Client: A loop proline, with an aspartate and a glutamate nearby, marks this site on galactoside O-acetyltransferase. The binder is a nanobody, numbered sequentially rather than by an antibody scheme.

Target: MIGSNFFNLFIRGYNLYLKKVDPIKYAQKIGVSLGTQCRLNGSPEWGSEPWLIQIGNHTEISFDCAFITHDGATWVFREEPRYSKVLRYGKIIIGNNCFIGARSTILPGVTIGDNSIIGAESLVTKDIPAGEIWGGIPARYIGTTTDFAEKCLKETPLYDEKQIKINRRQEIERILNIDCGKEKNSQKVEK

Starting binder: DVQLVESGGGLVQPGGSLRLSCAASGFNVGAYAMGWFRQAPGKEREFIGAINWDGSETYYAVSEKGRFTISRDNSKNTLYLQMNSLRPEDTAVYYCAAGMIFDNKFLEDYVKYWGQGTLVTVSS

Computed backbone of the complex, before any changes:
Amino acid sequence: MIGSNFFNLFIRGYNLYLKKVDPIKYAQKIGVSLGTQCRLNGSPEWGSEPWLIQIGNHTEISFDCAFITHDGATWVFREEPRYSKVLRYGKIIIGNNCFIGARSTILPGVTIGDNSIIGAESLVTKDIPAGEIWGGIPARYIGTTTDFAEKCLKETPLYDEKQIKINRRQEIERILNIDCGKEKNSQKVEK
Amino acid sequence: DVQLVESGGGLVQPGGSLRLSCAASGFNVGAYAMGWFRQAPGKEREFIGAINWDGSETYYAVSEKGRFTISRDNSKNTLYLQMNSLRPEDTAVYYCAAGMIFDNKFLEDYVKYWGQGTLVTVSS
Repeated sequence: MIGSNFFNLFIRGYNLYLKKVDPIKYAQKIGVSLGTQCRLNGSPEWGSEPWLIQIGNHTEISFDCAFITHDGATWVFREEPRYSKVLRYGKIIIGNNCFIGARSTILPGVTIGDNSIIGAESLVTKDIPAGEIWGGIPARYIGTTTDFAEKCLKETPLYDEKQIKINRRQEIERILNIDCGKEKNSQKVEK
Repeated sequence: DVQLVESGGGLVQPGGSLRLSCAASGFNVGAYAMGWFRQAPGKEREFIGAINWDGSETYYAVSEKGRFTISRDNSKNTLYLQMNSLRPEDTAVYYCAAGMIFDNKFLEDYVKYWGQGTLVTVSS
């Protein structure tokens, strides 16, 4: 194993390093088209044809997402002469200002429109209209990004803008009414 | 079956007007920006204009400013091109396209689906 296998192991090691240190640079190196201001949280599985993936500006992909650019299910019949030349590839397009929730899978040919949100652990089998939130297995419509933004605005508690930055944990605990360490049952009269 | 089918082309006199339509089917138009390109005989295909997914922003080639208006009606899955003050130089095959706008541009590389084209002839 010898000489050529050492070079292959070295290349694999460098690629694992790059995926961890600079996942955007790695994605671009293997052919993924990424706009500016994107955020990759961890190491997406880019699939066999990463050059078929296009992602717009200001889009975030959370951890453990997978992109499938071709339909490998043709394995079942592609050795039969009638079907030996079939091909099933699909370009995946994710628009601008999207959020793809953790552990989601995007199938070949899917386009996700601008300003869309994909919930965690979703299987996206269909195009997602711009400005919509979809989720589930398979993903289905949940609502609009605008309605979610309004709900977040309504439900945001009062918080101290300086404290959330300099004493983050304490301010978050205060916002959520977390009462650390106090045992409420110890105040109860004896029974 | 994905289809983009242009209509409304034909023969028109210089100074006249035409309205092109593009009917989309087989895909969710709400995910897409839409645009128009044209190709005159012997020339490269050129960008005319594009409109984002909800119609709130339009983008036009500098050479066509003021004469052409792009609009879309997502409830009818239709893209429109209103062309006014037509000139013989506007003679071309006009193509509808669906894709994405990146960095205020609707490049051919960003197009996912193309129509078959409709001929516009401006003849004097």

Consultant: Every structure and binding effect here is inferred by computation, and none is measured.

Client: Binder Y110, in CDR3, grazes target Q54. Where does Y110->T land relative to the start?

Consultant: Above it in the predictions, so it becomes the current lead. T110 brushes target Q54, K91 and I93. The contacts remain light, so a smaller side chain may simply fit more easily than the ring.

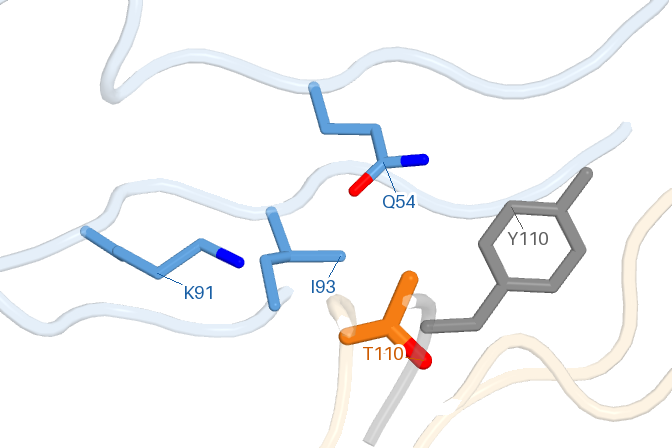
Binder Y110->T beside target Q54, K91 and I93, with the old side chain gray, the new orange and target residues blue. Dashes in these pictures mark polar contacts in a single prediction; the discussion ignores those that don't recur across predictions.

Client: Binder G30, in CDR1, hydrogen-bonds backbone to backbone with target A130. What would you expect from G30->R?

Consultant: Expect stronger binding, probably, and the change carries forward. R30 keeps that bond, rests against target P129 and forms a salt bridge with E132. Arginine likely suits this spot because its long stem covers the proline while its positive tip reaches the acid.

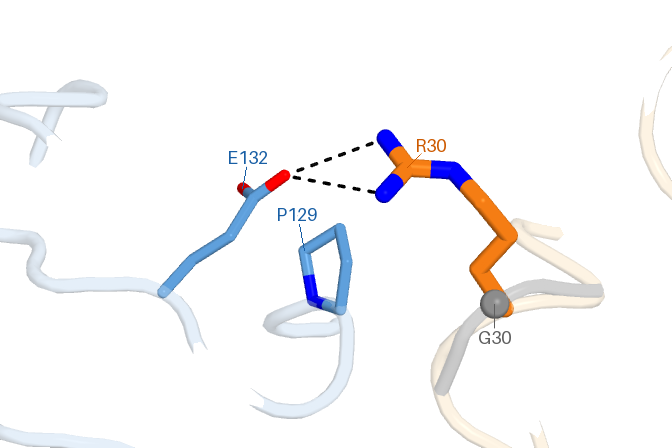
Binder G30->R with target P129 and E132.

Client: Binder V111, in CDR3, has no lasting target contact. Does V111->S weaken the interaction?

Consultant: Yes, predicted binding weakens. S111 just reaches target K91, while binder F102 trades target I55 for Q54. Valine may help shape the loop, but the contacts give no clear explanation.

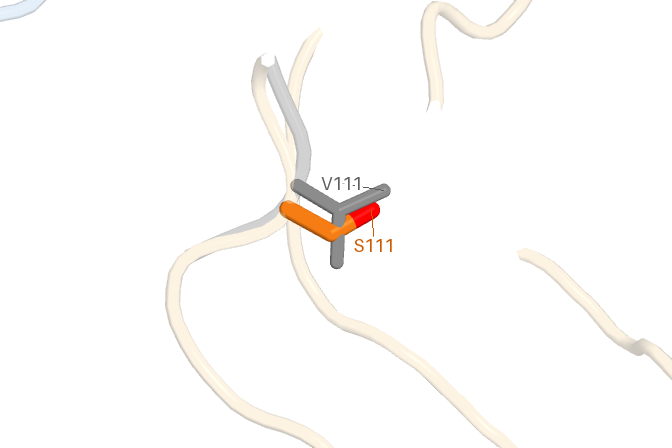
Binder V111->S, with no target residue near enough to draw.

Client: Binder N28, in CDR1, lies against target P129. How does N28->W compare with the current lead?

Consultant: It is predicted far below, with no reliable binding arrangement. Tryptophan is perhaps too bulky beside that target loop.

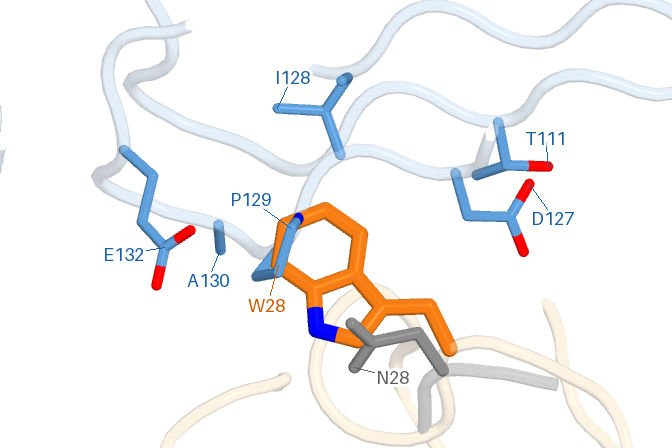
Binder N28->W laid onto the earlier pose, near target D127, P129 and E132.

Client: Binder F27 in CDR1 skims target D127, while binder K112 in CDR3 leans on target I93 and hydrogen-bonds to T111 and the G109 backbone. What should F27->Y with K112->L do?

Consultant: Expect much weaker binding, and no dependable pose emerges. Leucine cannot make lysine's side-chain hydrogen bonds, a plausible cause, though the two changes cannot be separated.

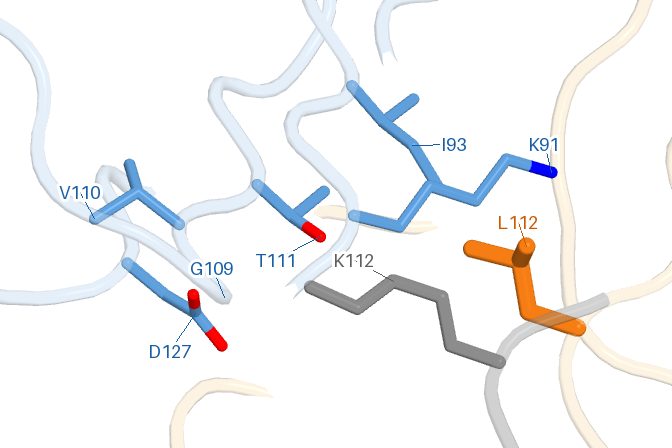
Binder K112->L with target I93, G109, T111 and D127.

Client: Binder R30 engages target P129, A130 and E132, and binder T110 brushes target Q54, K91 and I93. Does R30->H with T110->V loosen the interaction?

Consultant: Yes, in the model it does. Valine keeps threonine's light contacts, and H30 retains the packing and backbone bond but lacks the salt bridge. That loss may matter, although valine could contribute.

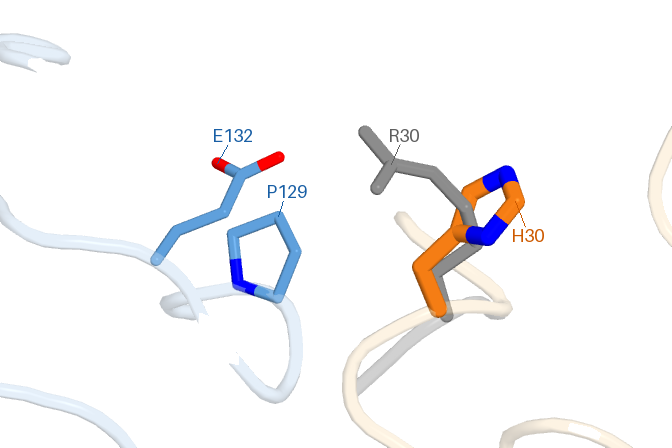
Binder R30->H with target P129 and E132.

Client: Given binder T110's faint contacts with target Q54, K91 and I93, where does T110->Q land?

Consultant: On par with the current lead, by prediction, so threonine stays. Q110 settles against target Q54 without evident benefit, suggesting some latitude among neutral polar side chains.

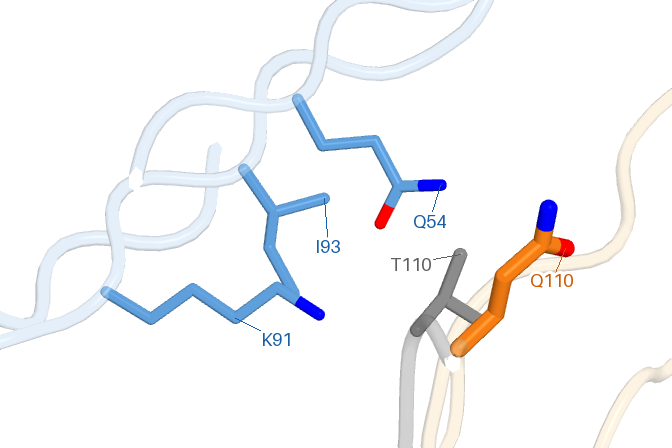
Binder T110->Q with target Q54, K91 and I93.

Client: Binder F27 only grazes target D127. What would you expect from F27->N?

Consultant: Expect roughly unchanged binding, so F27 remains. N27 grazes the same aspartate. Binder N28 gains packing and a hydrogen bond to that aspartate's backbone, while binder K112 loses its bond to target T111, so the effects may cancel.

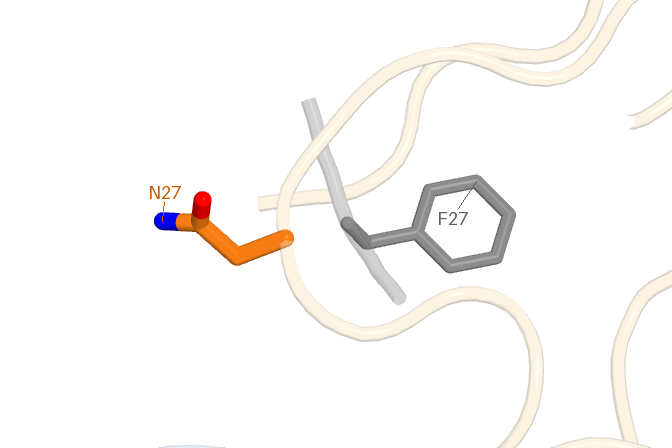
Binder F27->N, with the old binder laid onto the new pose and no target residue close enough to draw.

Client: Binder W53, in CDR2, rests on target A130, and binder D109, in CDR3, has a backbone hydrogen bond to target K91. Does W53->A with D109->S weaken the interaction?

Consultant: No, the modelled interaction tightens, and both changes enter the current lead. A53 scarcely reaches A130, S109 keeps the backbone bond, and binder F102 gains packing against target Q54. Shedding bulk or negative charge may help, but the contacts do not settle which.

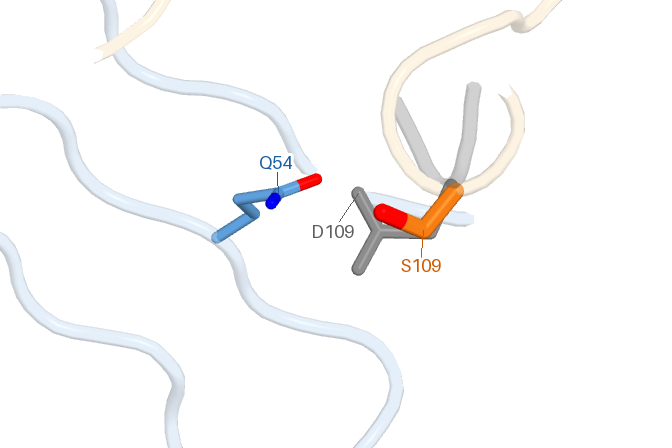
Binder D109->S with target Q54.

Client: In CDR3, binder M100 sits against target I93, and binder S109 has that backbone bond to target K91. Where does M100->W with S109->E land?

Consultant: Far below the current lead in the predictions, without a trustworthy pose. A rigid indole may not fit where flexible methionine does, or the added negative charge may be at fault.

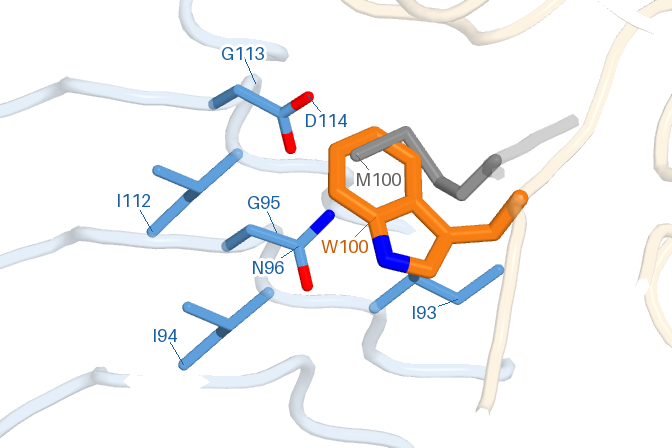
Binder M100->W with target I93, G95, N96 and D114.

Client: Binder R30 meets target P129, A130 and E132, while binder D103 in CDR3 hydrogen-bonds to target N57. What should follow from R30->Y with D103->T?

Consultant: Expect weaker binding, likely. T103 still bonds to N57, and Y30 holds P129 and A130, but the salt bridge disappears and binder F102 leaves target G95. The lost charge pair is a reasonable suspect, though neither change is isolated.

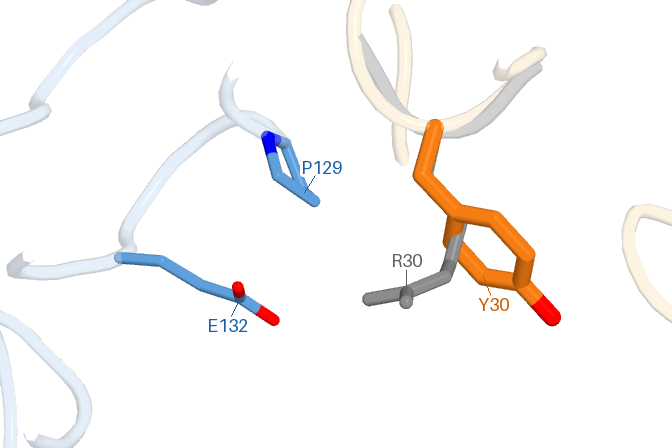
Binder R30->Y with target P129 and E132.

Client: Binder K112 bonds to target G109 and T111 and now has a salt bridge with D127. Binder S109 bonds to target K91. Does S109->E with K112->H weaken things?

Consultant: Yes, predicted binding drops sharply. E109 has no stable contact, and H112 merely rests on target I93. Shorter and mostly neutral, histidine probably cannot replace lysine's charged tip. However, both variants containing E109 fare very poorly, so it may share the blame.

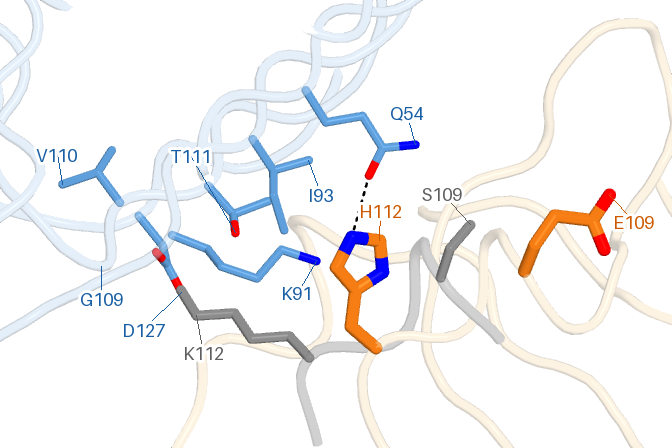
Binder K112->H and S109->E with target K91, I93, G109, T111 and D127.

Client: Binder M100 contacts target I93, and binder T110 skims target Q54, K91 and I93. Where does M100->Q with T110->D stand?

Consultant: Below the current lead, as computed. Q100 still lies against I93 and D110 gains a hydrogen bond to Q54, while binder F102 loses target G95. A polar amide may suit isoleucine less well, or the aspartate may be costly to pull from water.

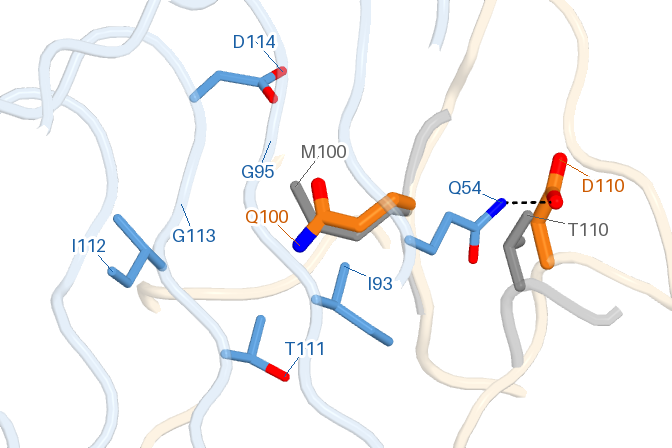
Binder M100->Q and T110->D with target Q54, I93 and G95.

Client: In CDR1, binder A31 lightly touches target T111, G113 and D127 through A130. Binder Y32 packs against and hydrogen-bonds to target T111 and D127. What would you expect from A31->E with Y32->T?

Consultant: Expect far weaker binding. The pose shifts: E31 bonds to target N115 and T146, T32 only brushes target A130, and binder R30 loses its packing, backbone bond and salt bridge. Crowding by glutamate, loss of the ring, or both could displace the loop.

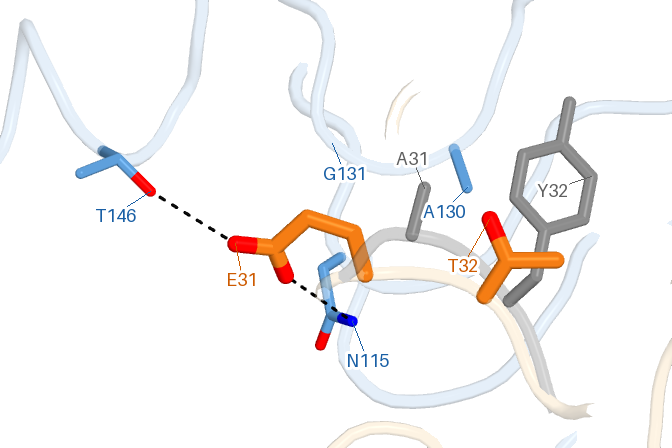
Binder A31->E and Y32->T, with the old binder laid onto the new pose, near target N115, A130, G131 and T146.

Client: Binder Y32 spans target T111 and D127. Does Y32->H weaken the interaction?

Consultant: Yes, according to the prediction. H32 keeps the bond and packing with T111 but loses D127, although binder A31 now nestles against both. Tyrosine's hydroxyl probably supplies the reach to the aspartate.

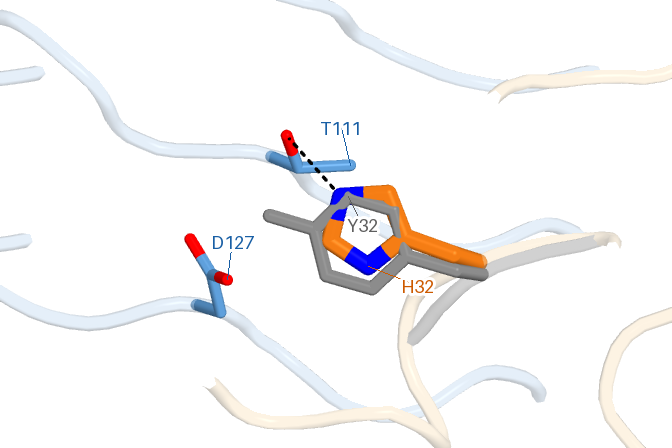
Binder Y32->H with target T111 and D127.

Client: Binder R30 covers target P129, bonds to the A130 backbone and pairs with E132. In CDR3, binder I101 has a backbone hydrogen bond to target N96. Where does R30->P with I101->T land?

Consultant: Far below the current lead in the model, with no convincing bound arrangement. Proline lacks a backbone amide hydrogen, constrains the loop and carries no charge, so it could disrupt both the backbone bond and the salt bridge. Threonine's share of the loss is unknown.

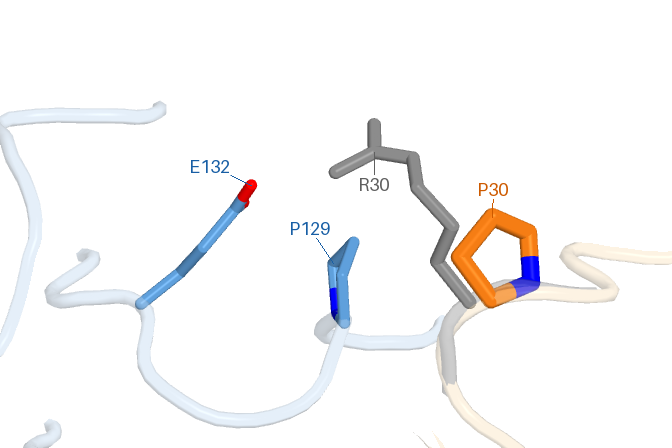
Binder R30->P with target P129 and E132.

Client: Binder Y32 lies against and bonds to target T111 and D127, and binder V111 now grazes target K91. What would you expect from Y32->M with V111->A?

Consultant: Expect much weaker binding. M32 rests on target T111 without hydrogen bonds, and binder A111 still grazes K91. Losing tyrosine's polar contacts likely hurts, and trimming valine may add to it.

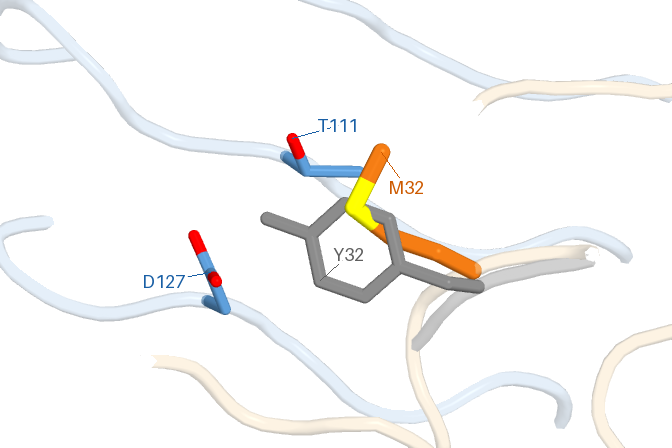
Binder Y32->M with target T111 and D127.

Client: Binder R30 has its packing, backbone bond and salt bridge with target P129, A130 and E132. Does R30->H by itself weaken the interaction?

Consultant: Yes, the predicted interaction weakens. H30 keeps P129 and A130 but loses the salt bridge with E132. With no second change involved, this supports the charge pair as the source of arginine's advantage.

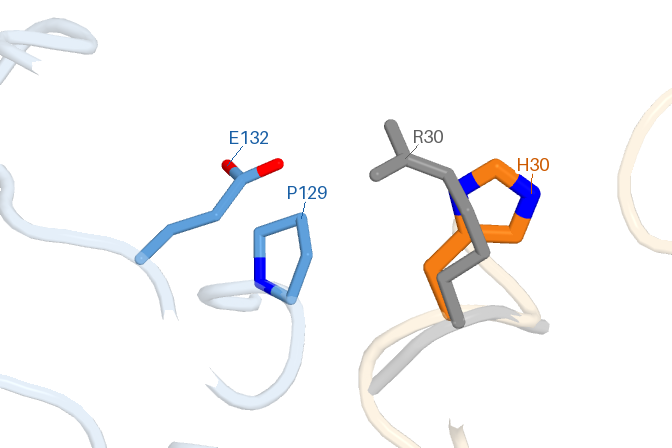
Binder R30->H with target P129 and E132.

Client: Which variant comes out best overall?

Consultant: The one carrying G30->R, W53->A, D109->S and Y110->T. It is predicted to bind far better than the start, and its interface is modelled with confidence.

Best design: DVQLVESGGGLVQPGGSLRLSCAASGFNVRAYAMGWFRQAPGKEREFIGAINADGSETYYAVSEKGRFTISRDNSKNTLYLQMNSLRPEDTAVYYCAAGMIFDNKFLESTVKYWGQGTLVTVSS

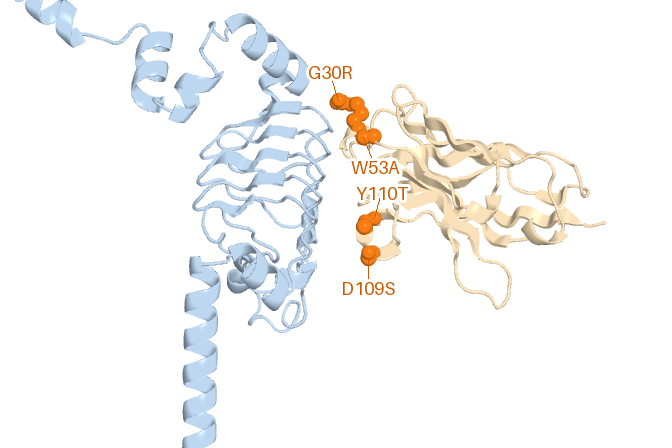
The whole complex, with the target pale blue, the binder pale orange and the side chains that differ from the start as orange spheres.

Client: What does this target want from a binder?

Consultant: The predictions favor long, positive side chains facing its acids: binder R30 across target P129 to E132, and binder K112 at target G109, T111 and D127. They also favor tyrosine at binder position 32, whose ring and hydroxyl span target T111 and D127.

In CDR3, the modelled interface rests on flexible, nonpolar M100 against target I93 and aromatic F102 over target Q54, G56, G95 and N96, though no variant replaces that phenylalanine. Binder D103 hydrogen-bonds to target N57, and the backbones of binder I101 and S109 bond to target N96 and K91.

Around those contacts, the predictions prefer threonine or glutamine at binder position 110, valine at 111, and small residues at 53 and 109, judged as a pair. They argue against tryptophan at 28 and histidine at 30 or 32. On the weaker evidence of paired changes, they also disfavor proline at 30, tryptophan at 100, losing the lysine at 112, and acids at 31, 109 or 110.